Researcher: The target is a bacterial translation initiation factor.

Target sequence: MVKKKTPNPNPTERFIYREFGASENSEALQRGVPDLPPNQQSPRVETSSKGRKGKTVTIIRGFQANPETLTDLLKKLKNLCGAGGTLKENELEIQGDHKQRIVQYLQQLGYKAKGSGG

Starting minibinder sequence: SEEEDDRIYKEFVDLSNELNLYLQEIGDKKLFEMLTKLQDWYADDDNPPMPVEEAKRYIKIFKKELAKR

Modelled complex:
């Protein structure tokens, strides 16, 4: 009667998976979306009347940060201004005219933020 | 008039911002969360515009809450 060997992973294969998981390489690659340090980002802050009566929004463009960072920043900006807002395609929108306050706050966080259009 | 409606929506936004900051200060979690949902709804261009009479009703509520300061 022939003995049947059950396949099971050996410790060397697990070590190989860890190795080709390329922890050093994968860590660099797994940052995926580059989050530049704030002092290497120059977001621009502008106001816009989006064609709706009495509605002004403050728009911030030019971030190089992952969506999780931008979502956290949106929450902080909404709380700073006491306003509603949305994240759209790496742009933050805050309801109302908050350009000066947002520029100052972003500068305090280390961003090279500037107002656009004035 | 169109100009009067614009003033009402501006007052709605301004008072909502002021109340939001006050509710943060006093830690009224329930009212803060309700206000935040309203503000996010209003800010979303995909939602229908708020009727002016509804905005007037919220202005009354905001003024009443702010008077507690």
């Amino acid at each position: 009667m022939v003995k049947k060997k059950t396949p099971n992973p050996n410790p060397t294969e697990r070590f190989i998976y860890r190795e080709f998981g390329a922890s050093e390489n994968s860590e660099a690659l797994q940052r995926g979306v580059p989050d530049l340090p704030p002092n290497q980002q120059s977001p621009r802050v502008e106001t816009s009347s989006k064609g709706r009566k009495g509605k002004t929004v403050t728009i911030i463009r030019g971030f190089q940060a992952n969506p999780e960072t931008l979502t956290d920043l949106l929450k902080k900006l909404k709380n700073l201004c006491g306003a509603g807002g949305t994240l759209k395609e790496n742009e933050l929108e805050i309801q109302g005219d908050h350009k000066q306050r947002i520029v100052q706050y972003l500068q305090q966080l280390g961003y090279k933020a500037k107002g656009s259009g004035g | 008039s169109e100009e009067e409606d614009d003033r009402i929506y501006k007052e709605f936004v301004d008072l909502s911002n002021e109340l939001n900051l006050y509710l943060q200060e006093i830690g009224d979690k329930k009212l803060f969360e309700m206000l935040t949902k309203l503000q996010d709804w209003y800010a979303d261009d995909d939602n229908p515009p708020m009727p002016v009479e509804e905005a007037k009703r919220y202005i009354k509520i905001f003024k009443k809450e702010l008077a507690k300061r």

Modeller: All the structures and binding outcomes here are computed predictions, not measurements.

Researcher: Is methionine in place of the binder's Gln39 a gain, a loss or neutral for binding?

Modeller: A large predicted loss. Gln39, in helix 2, hydrogen-bonds to the backbone of target Gly82 and rests against target Ala83. The mutant has no reliable placement on the target, plausibly because methionine offers similar length but no amide to make that bond.

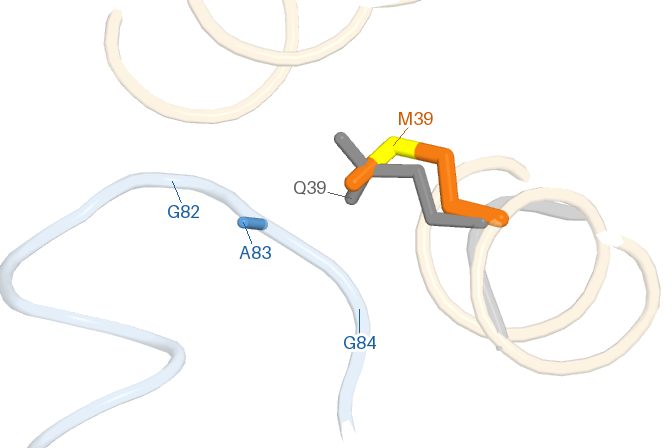
Methionine (orange) in place of binder Gln39 (gray), overlaid on the parent's pose beside target Gly82, Ala83 and Gly84 (blue). The close-ups each come from a single predicted structure, whose polar contacts are dashed; some don't hold up in repeat predictions, and the text doesn't count them.

Researcher: Should I prioritize glutamine in place of Ala43 when choosing which binders to make?

Modeller: Yes, predicted binding rises. In helix 2, alanine reaches only target Gly84. Glutamine lies against the target's Gly84, Gly85 and Gln95, and hydrogen-bonds to its Glu93 and to both the backbone and side chain of its Thr86. The binder shifts and its Tyr42 eases off target Gln95, but the longer polar reach seems to outweigh that. This mutant becomes the parent sequence.

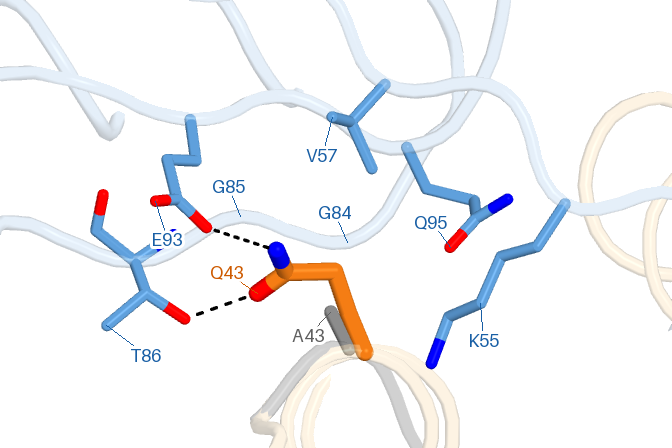
Glutamine in place of binder Ala43 near target Gly84, Thr86, Glu93 and Gln95, with the earlier binder overlaid on the mutant's pose.

Researcher: How do you rate isoleucine in place of the binder's Trp41?

Modeller: Very harmful, by prediction. Neither residue holds a steady target contact from this helix 2 position, so direct contacts don't explain it. The binder does move, and the large ring may help support its shape.

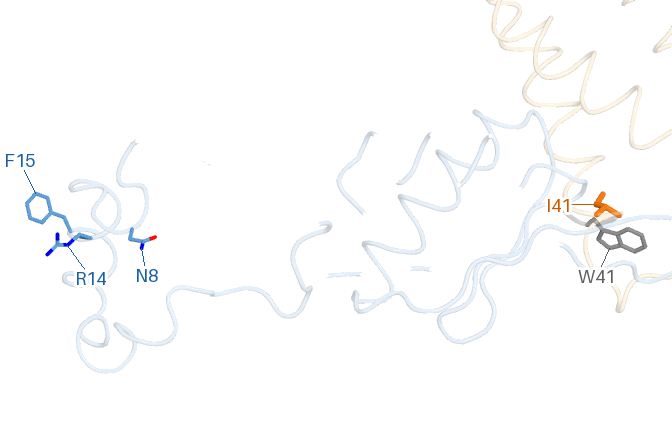
Isoleucine in place of binder Trp41, with target Asn8, Arg14 and Phe15.

Researcher: Is complex formation favoured or disfavoured by threonine in place of the binder's Asn17?

Modeller: Favoured, in the model. Asn17, in helix 1, sits against target Gly82 and Ala83. Threonine gives up Ala83, stays against Gly82 and adds a hydrogen bond to its backbone. Glycine leaves its backbone accessible, which probably suits a short side chain bearing a hydroxyl. The substitution joins Gln43 in the parent sequence.

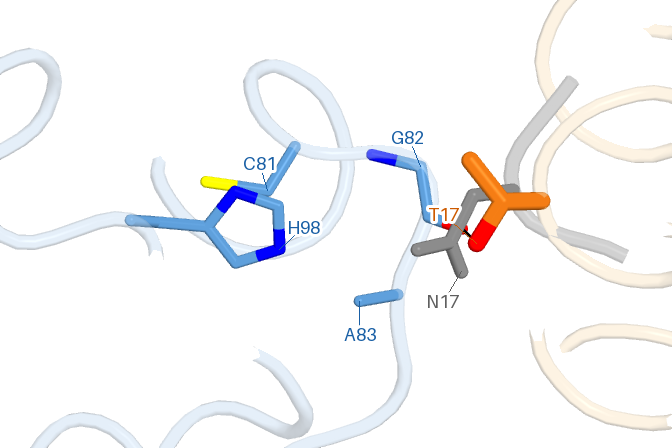
Threonine in place of binder Asn17, with target Cys81, Gly82 and Ala83.

Researcher: Gain, loss or neutral for methionine in place of the binder's Gln24?

Modeller: A large computed loss. Gln24, in helix 1, touches target Asn79 and hydrogen-bonds to its backbone. With methionine, no dependable bound arrangement emerges. As at binder position 39, the amide's bond to the backbone appears to matter.

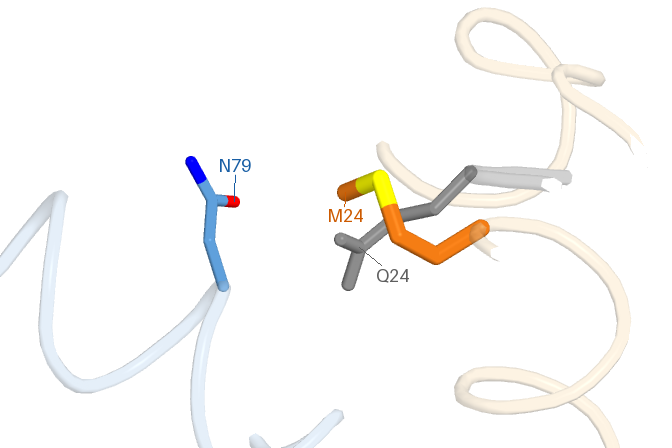
Methionine in place of binder Gln24, with target Asn79.

Researcher: Does tryptophan in place of the binder's Tyr42 deserve priority?

Modeller: Not particularly; predicted binding is about the same. Tyr42, in helix 2, only grazes target Lys55 and Gln95. In a shifted pose, tryptophan leans on that glutamine while its backbone hydrogen-bonds to the lysine. These contacts bring no clear advantage, so tyrosine stays.

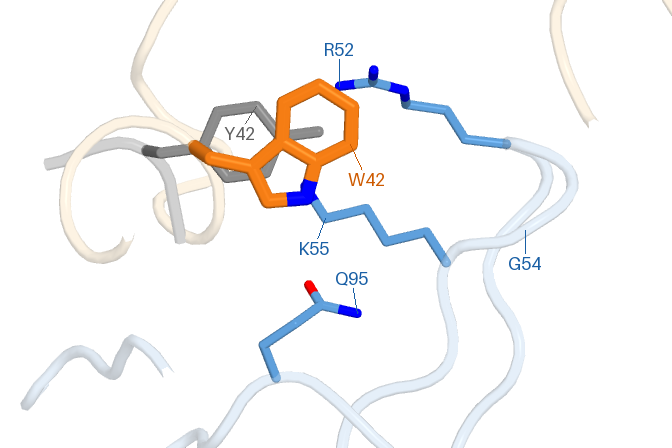
Tryptophan in place of binder Tyr42, with target Lys55 and Gln95.

Researcher: What is your rating of phenylalanine in place of the binder's Leu38?

Modeller: Harmful, the prediction says. Leu38, in helix 2, brushes target Phe15, whereas phenylalanine finds no lasting target partner. The binder repositions and its Tyr9 meets target Lys53. However, its Gln43 loses the bond to the target's Thr86 backbone, and its Asp44 and Asp46 lose their salt bridges to target Lys88. The bulkier ring may push these groups out of alignment.

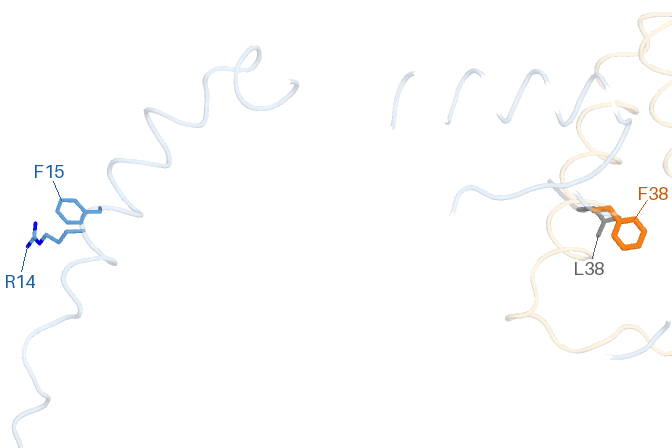
Phenylalanine in place of binder Leu38, with target Arg14 and Phe15.

Researcher: Does tyrosine in place of the binder's Glu2 favour or disfavour the complex?

Modeller: Neither, as modelled. At the start of helix 1, neither residue engages the target steadily in this comparison. Binder Asp44 picks up a contact with target Thr86 without evident benefit, and Glu2 remains.

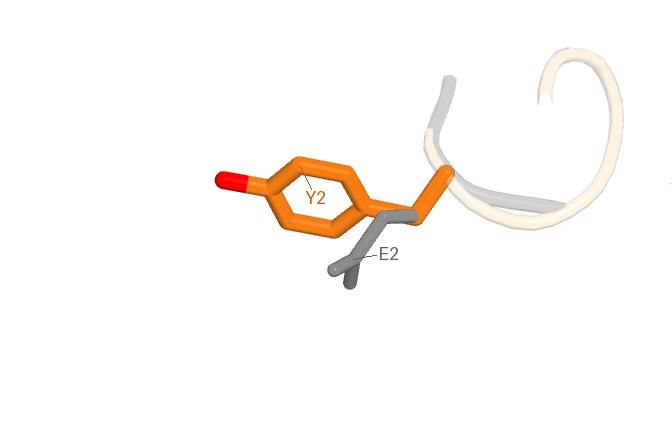
Tyrosine in place of binder Glu2, with the parent overlaid on the mutant's pose and no target residue near enough to draw.

Researcher: How would you label lysine in place of the binder's Met34?

Modeller: A large loss in predicted binding. Neither side chain has a persistent target contact from this helix 2 site. Elsewhere, binder Thr17 loses its bond to target Gly82, binder Gln43 leaves target Gly84, and binder Asp46 loses its salt bridge to target Lys88. A charge in a hydrophobic position may disturb how the helices sit.

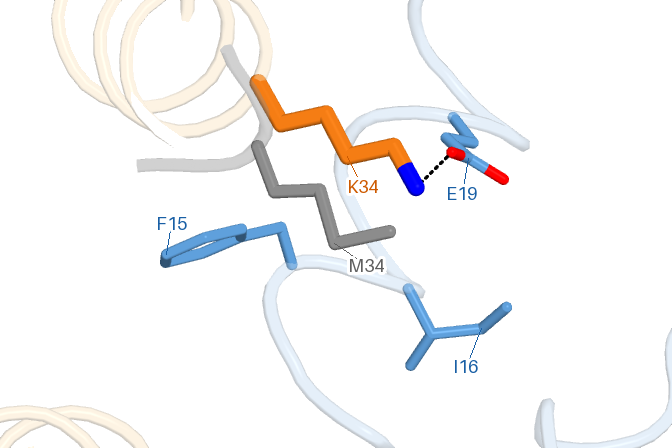
Lysine in place of binder Met34, with target Phe15, Ile16 and Glu19.

Researcher: Should I prioritize glutamine in place of the binder's Asp44?

Modeller: No, binding is expected to fall. Asp44, in the loop after helix 2, forms a salt bridge with target Lys88, while neutral glutamine has no stable target contact. The binder shifts, bringing its Asp45 backbone to target Lys55 and its Pro48 to target Lys53 and Lys55. Meanwhile its Gln43 loses the bonds to target Thr86, and its Asp46 parts from target Lys88. The negative charge probably anchors this loop.

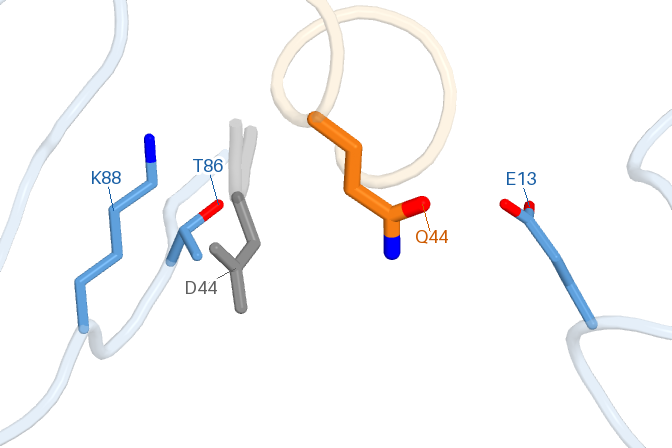
Glutamine in place of binder Asp44, with target Glu13, Thr86 and Lys88.

Researcher: How does glutamate in place of the binder's Val13 rate?

Modeller: Beneficial, by prediction. Val13, in helix 1, rests on target Gln95, while glutamate only skims target Lys55 and Gln95. The pose adjusts, and binder Asp44 gains contact with target Thr86. An acid may suit the nearby lysine, but no salt bridge appears there, so the reason is uncertain. Glu13 is carried into the parent sequence.

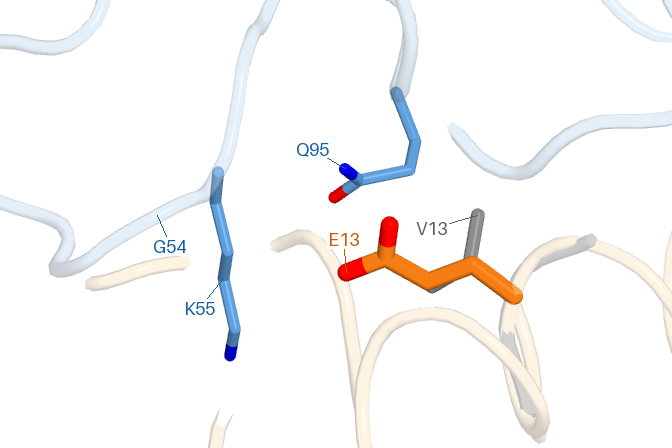
Glutamate in place of binder Val13, with target Gly54, Lys55 and Gln95.

Researcher: Is the complex favoured or disfavoured by arginine in place of the binder's Lys37?

Modeller: Neither; predicted formation is essentially unaffected. This helix 2 substitution keeps the positive charge, and neither residue consistently reaches the target. Lysine stays.

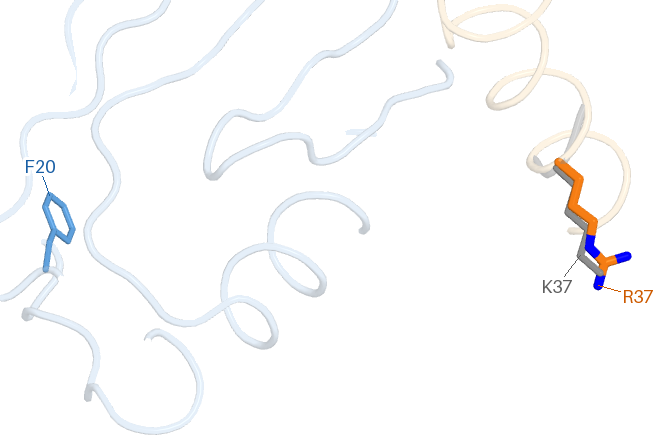
Arginine in place of binder Lys37, with target Phe20.

Researcher: Is asparagine in place of the binder's Glu2 a gain, a loss or neutral?

Modeller: Neutral, as computed. In the current parent sequence, Glu2 does form a salt bridge with target Lys53. Asparagine loses it and the binder moves. Together with the tyrosine mutant, this suggests that the position contributes little. The parent sequence is unchanged.

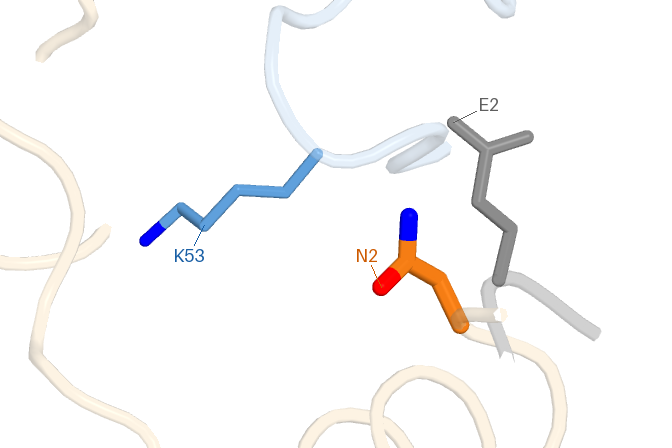
Asparagine in place of binder Glu2, with target Lys53.

Researcher: Would you prioritize tyrosine in place of the binder's Phe62?

Modeller: No, predicted binding falls sharply. Phe62, in helix 3, lightly touches target Phe15, and the mutant cannot be placed on the target with confidence. So slight a contact explains little, though the added hydroxyl may be poorly tolerated in hydrophobic surroundings.

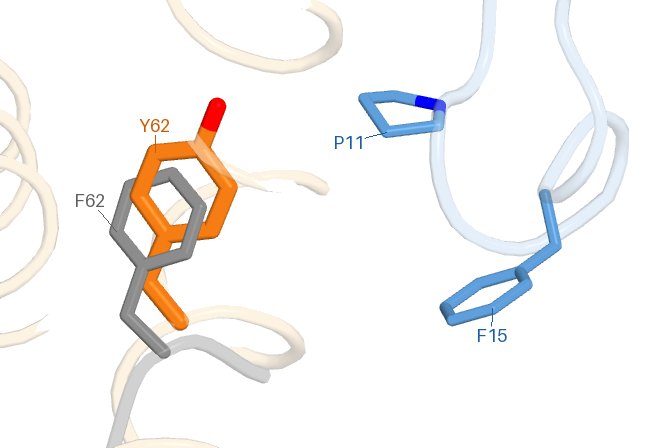
Tyrosine in place of binder Phe62, with target Pro11 and Phe15.

Researcher: How do you rate tyrosine in place of the binder's Glu13?

Modeller: Very harmful, in the model. Where glutamate skims target Lys55 and Gln95, tyrosine settles against that glutamine and the binder shifts. Its Tyr9 meets target Lys53, and its Gln43 backbone and Asp45 engage target Lys55. In exchange, binder Asp40 loses packing against target Lys78, binder Asp44 leaves target Thr86, and binder Asp45 loses its salt bridge to target Lys88. Valine is also uncharged, so the ring's bulk may matter beyond the lost charge.

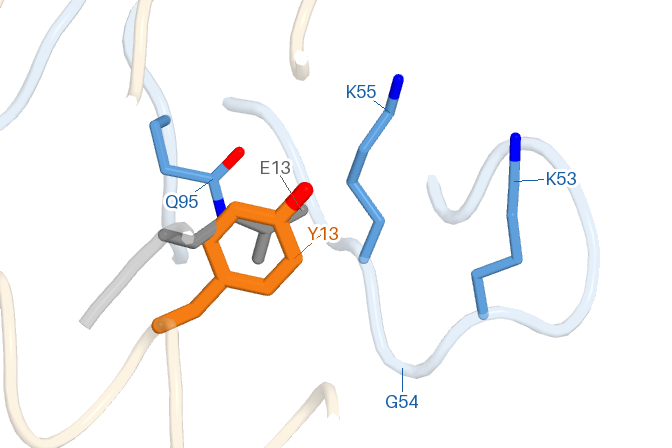
Tyrosine in place of binder Glu13, with target Lys53, Lys55 and Gln95.

Researcher: Does leucine in place of the binder's Lys68 favour or disfavour complex formation?

Modeller: Neither, according to the prediction. The pose changes, but neither residue keeps contact with the target from this end of helix 3, which may explain the tolerance. Lys68 is retained.

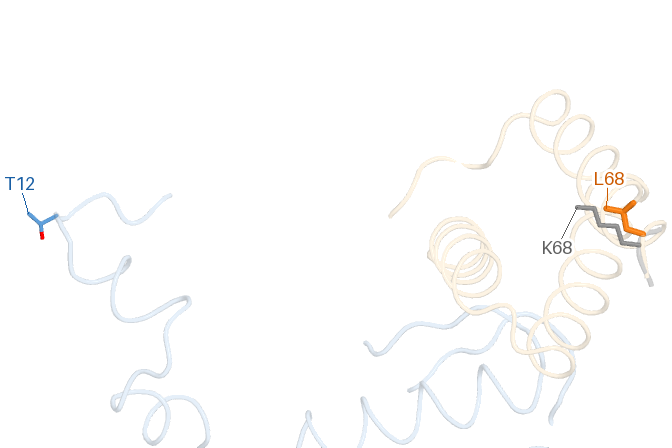
Leucine in place of binder Lys68, with target Thr12.

Researcher: Gain, loss or neutral for tyrosine in place of the binder's Gln43?

Modeller: A large predicted loss. Gln43 fits against target Gly84, Gly85 and Gln95, hydrogen-bonds to target Thr86 and Glu93, and bonds through its own backbone to target Arg52. Tyrosine yields no trustworthy pose. Alanine seems too short for this polar network, while a rigid ring probably cannot follow the path of a flexible amide.

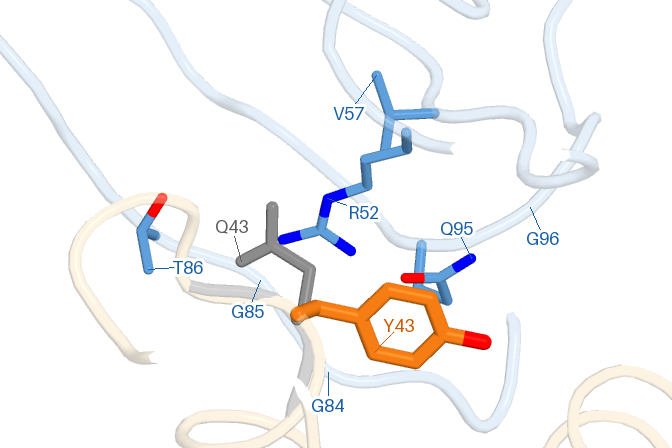
Tyrosine in place of binder Gln43, overlaid on the parent's pose near target Arg52, Gly84, Gly85, Thr86 and Gln95.

Researcher: Which design is best overall?

Modeller: The one with glutamine in place of Ala43, threonine in place of Asn17 and glutamate in place of Val13. Its predicted binding is far better than the starting design's, and its interface is modelled with confidence.

Its sequence: SEEEDDRIYKEFEDLSTELNLYLQEIGDKKLFEMLTKLQDWYQDDDNPPMPVEEAKRYIKIFKKELAKR

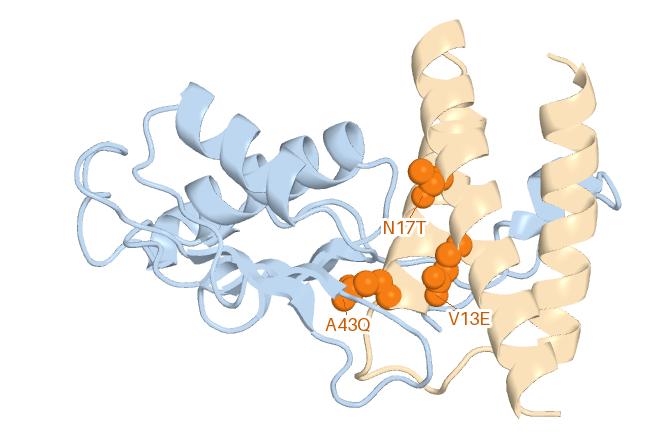
The whole final complex, with the target pale blue, the binder pale orange and binder Glu13, Thr17 and Gln43 as orange spheres.

Researcher: What does this target want from a binder?

Modeller: The predictions favour polar side chains that hydrogen-bond to the target's backbone between Asn79 and Thr86. On the binder, that means threonine at 17, glutamines at 24, 39 and 43, and aspartate at 40, although that aspartate's role is inferred from contacts alone. They also favour acids near the target's lysines: binder Asp40 pairs with target Lys78, the binder's Asp44 to Asp46 loop pairs with target Lys88, and binder Glu13 lies near target Lys55.

In the final model, the binder's Leu31, Met34, Leu35 and Tyr58 cover target Phe15, and its Trp41 rests against target Arg18. The predictions favour keeping binder Met34, Leu38, Trp41 and Phe62, even where their direct contacts are faint. Binder positions 2, 37, 42 and 68 tolerate the substitutions tried, without gain. The binder changes predicted to be worth avoiding are methionine at 24 or 39, aromatic rings at 13, 38 or 43, lysine at 34, isoleucine at 41, an added hydroxyl at 62 and neutral glutamine at 44.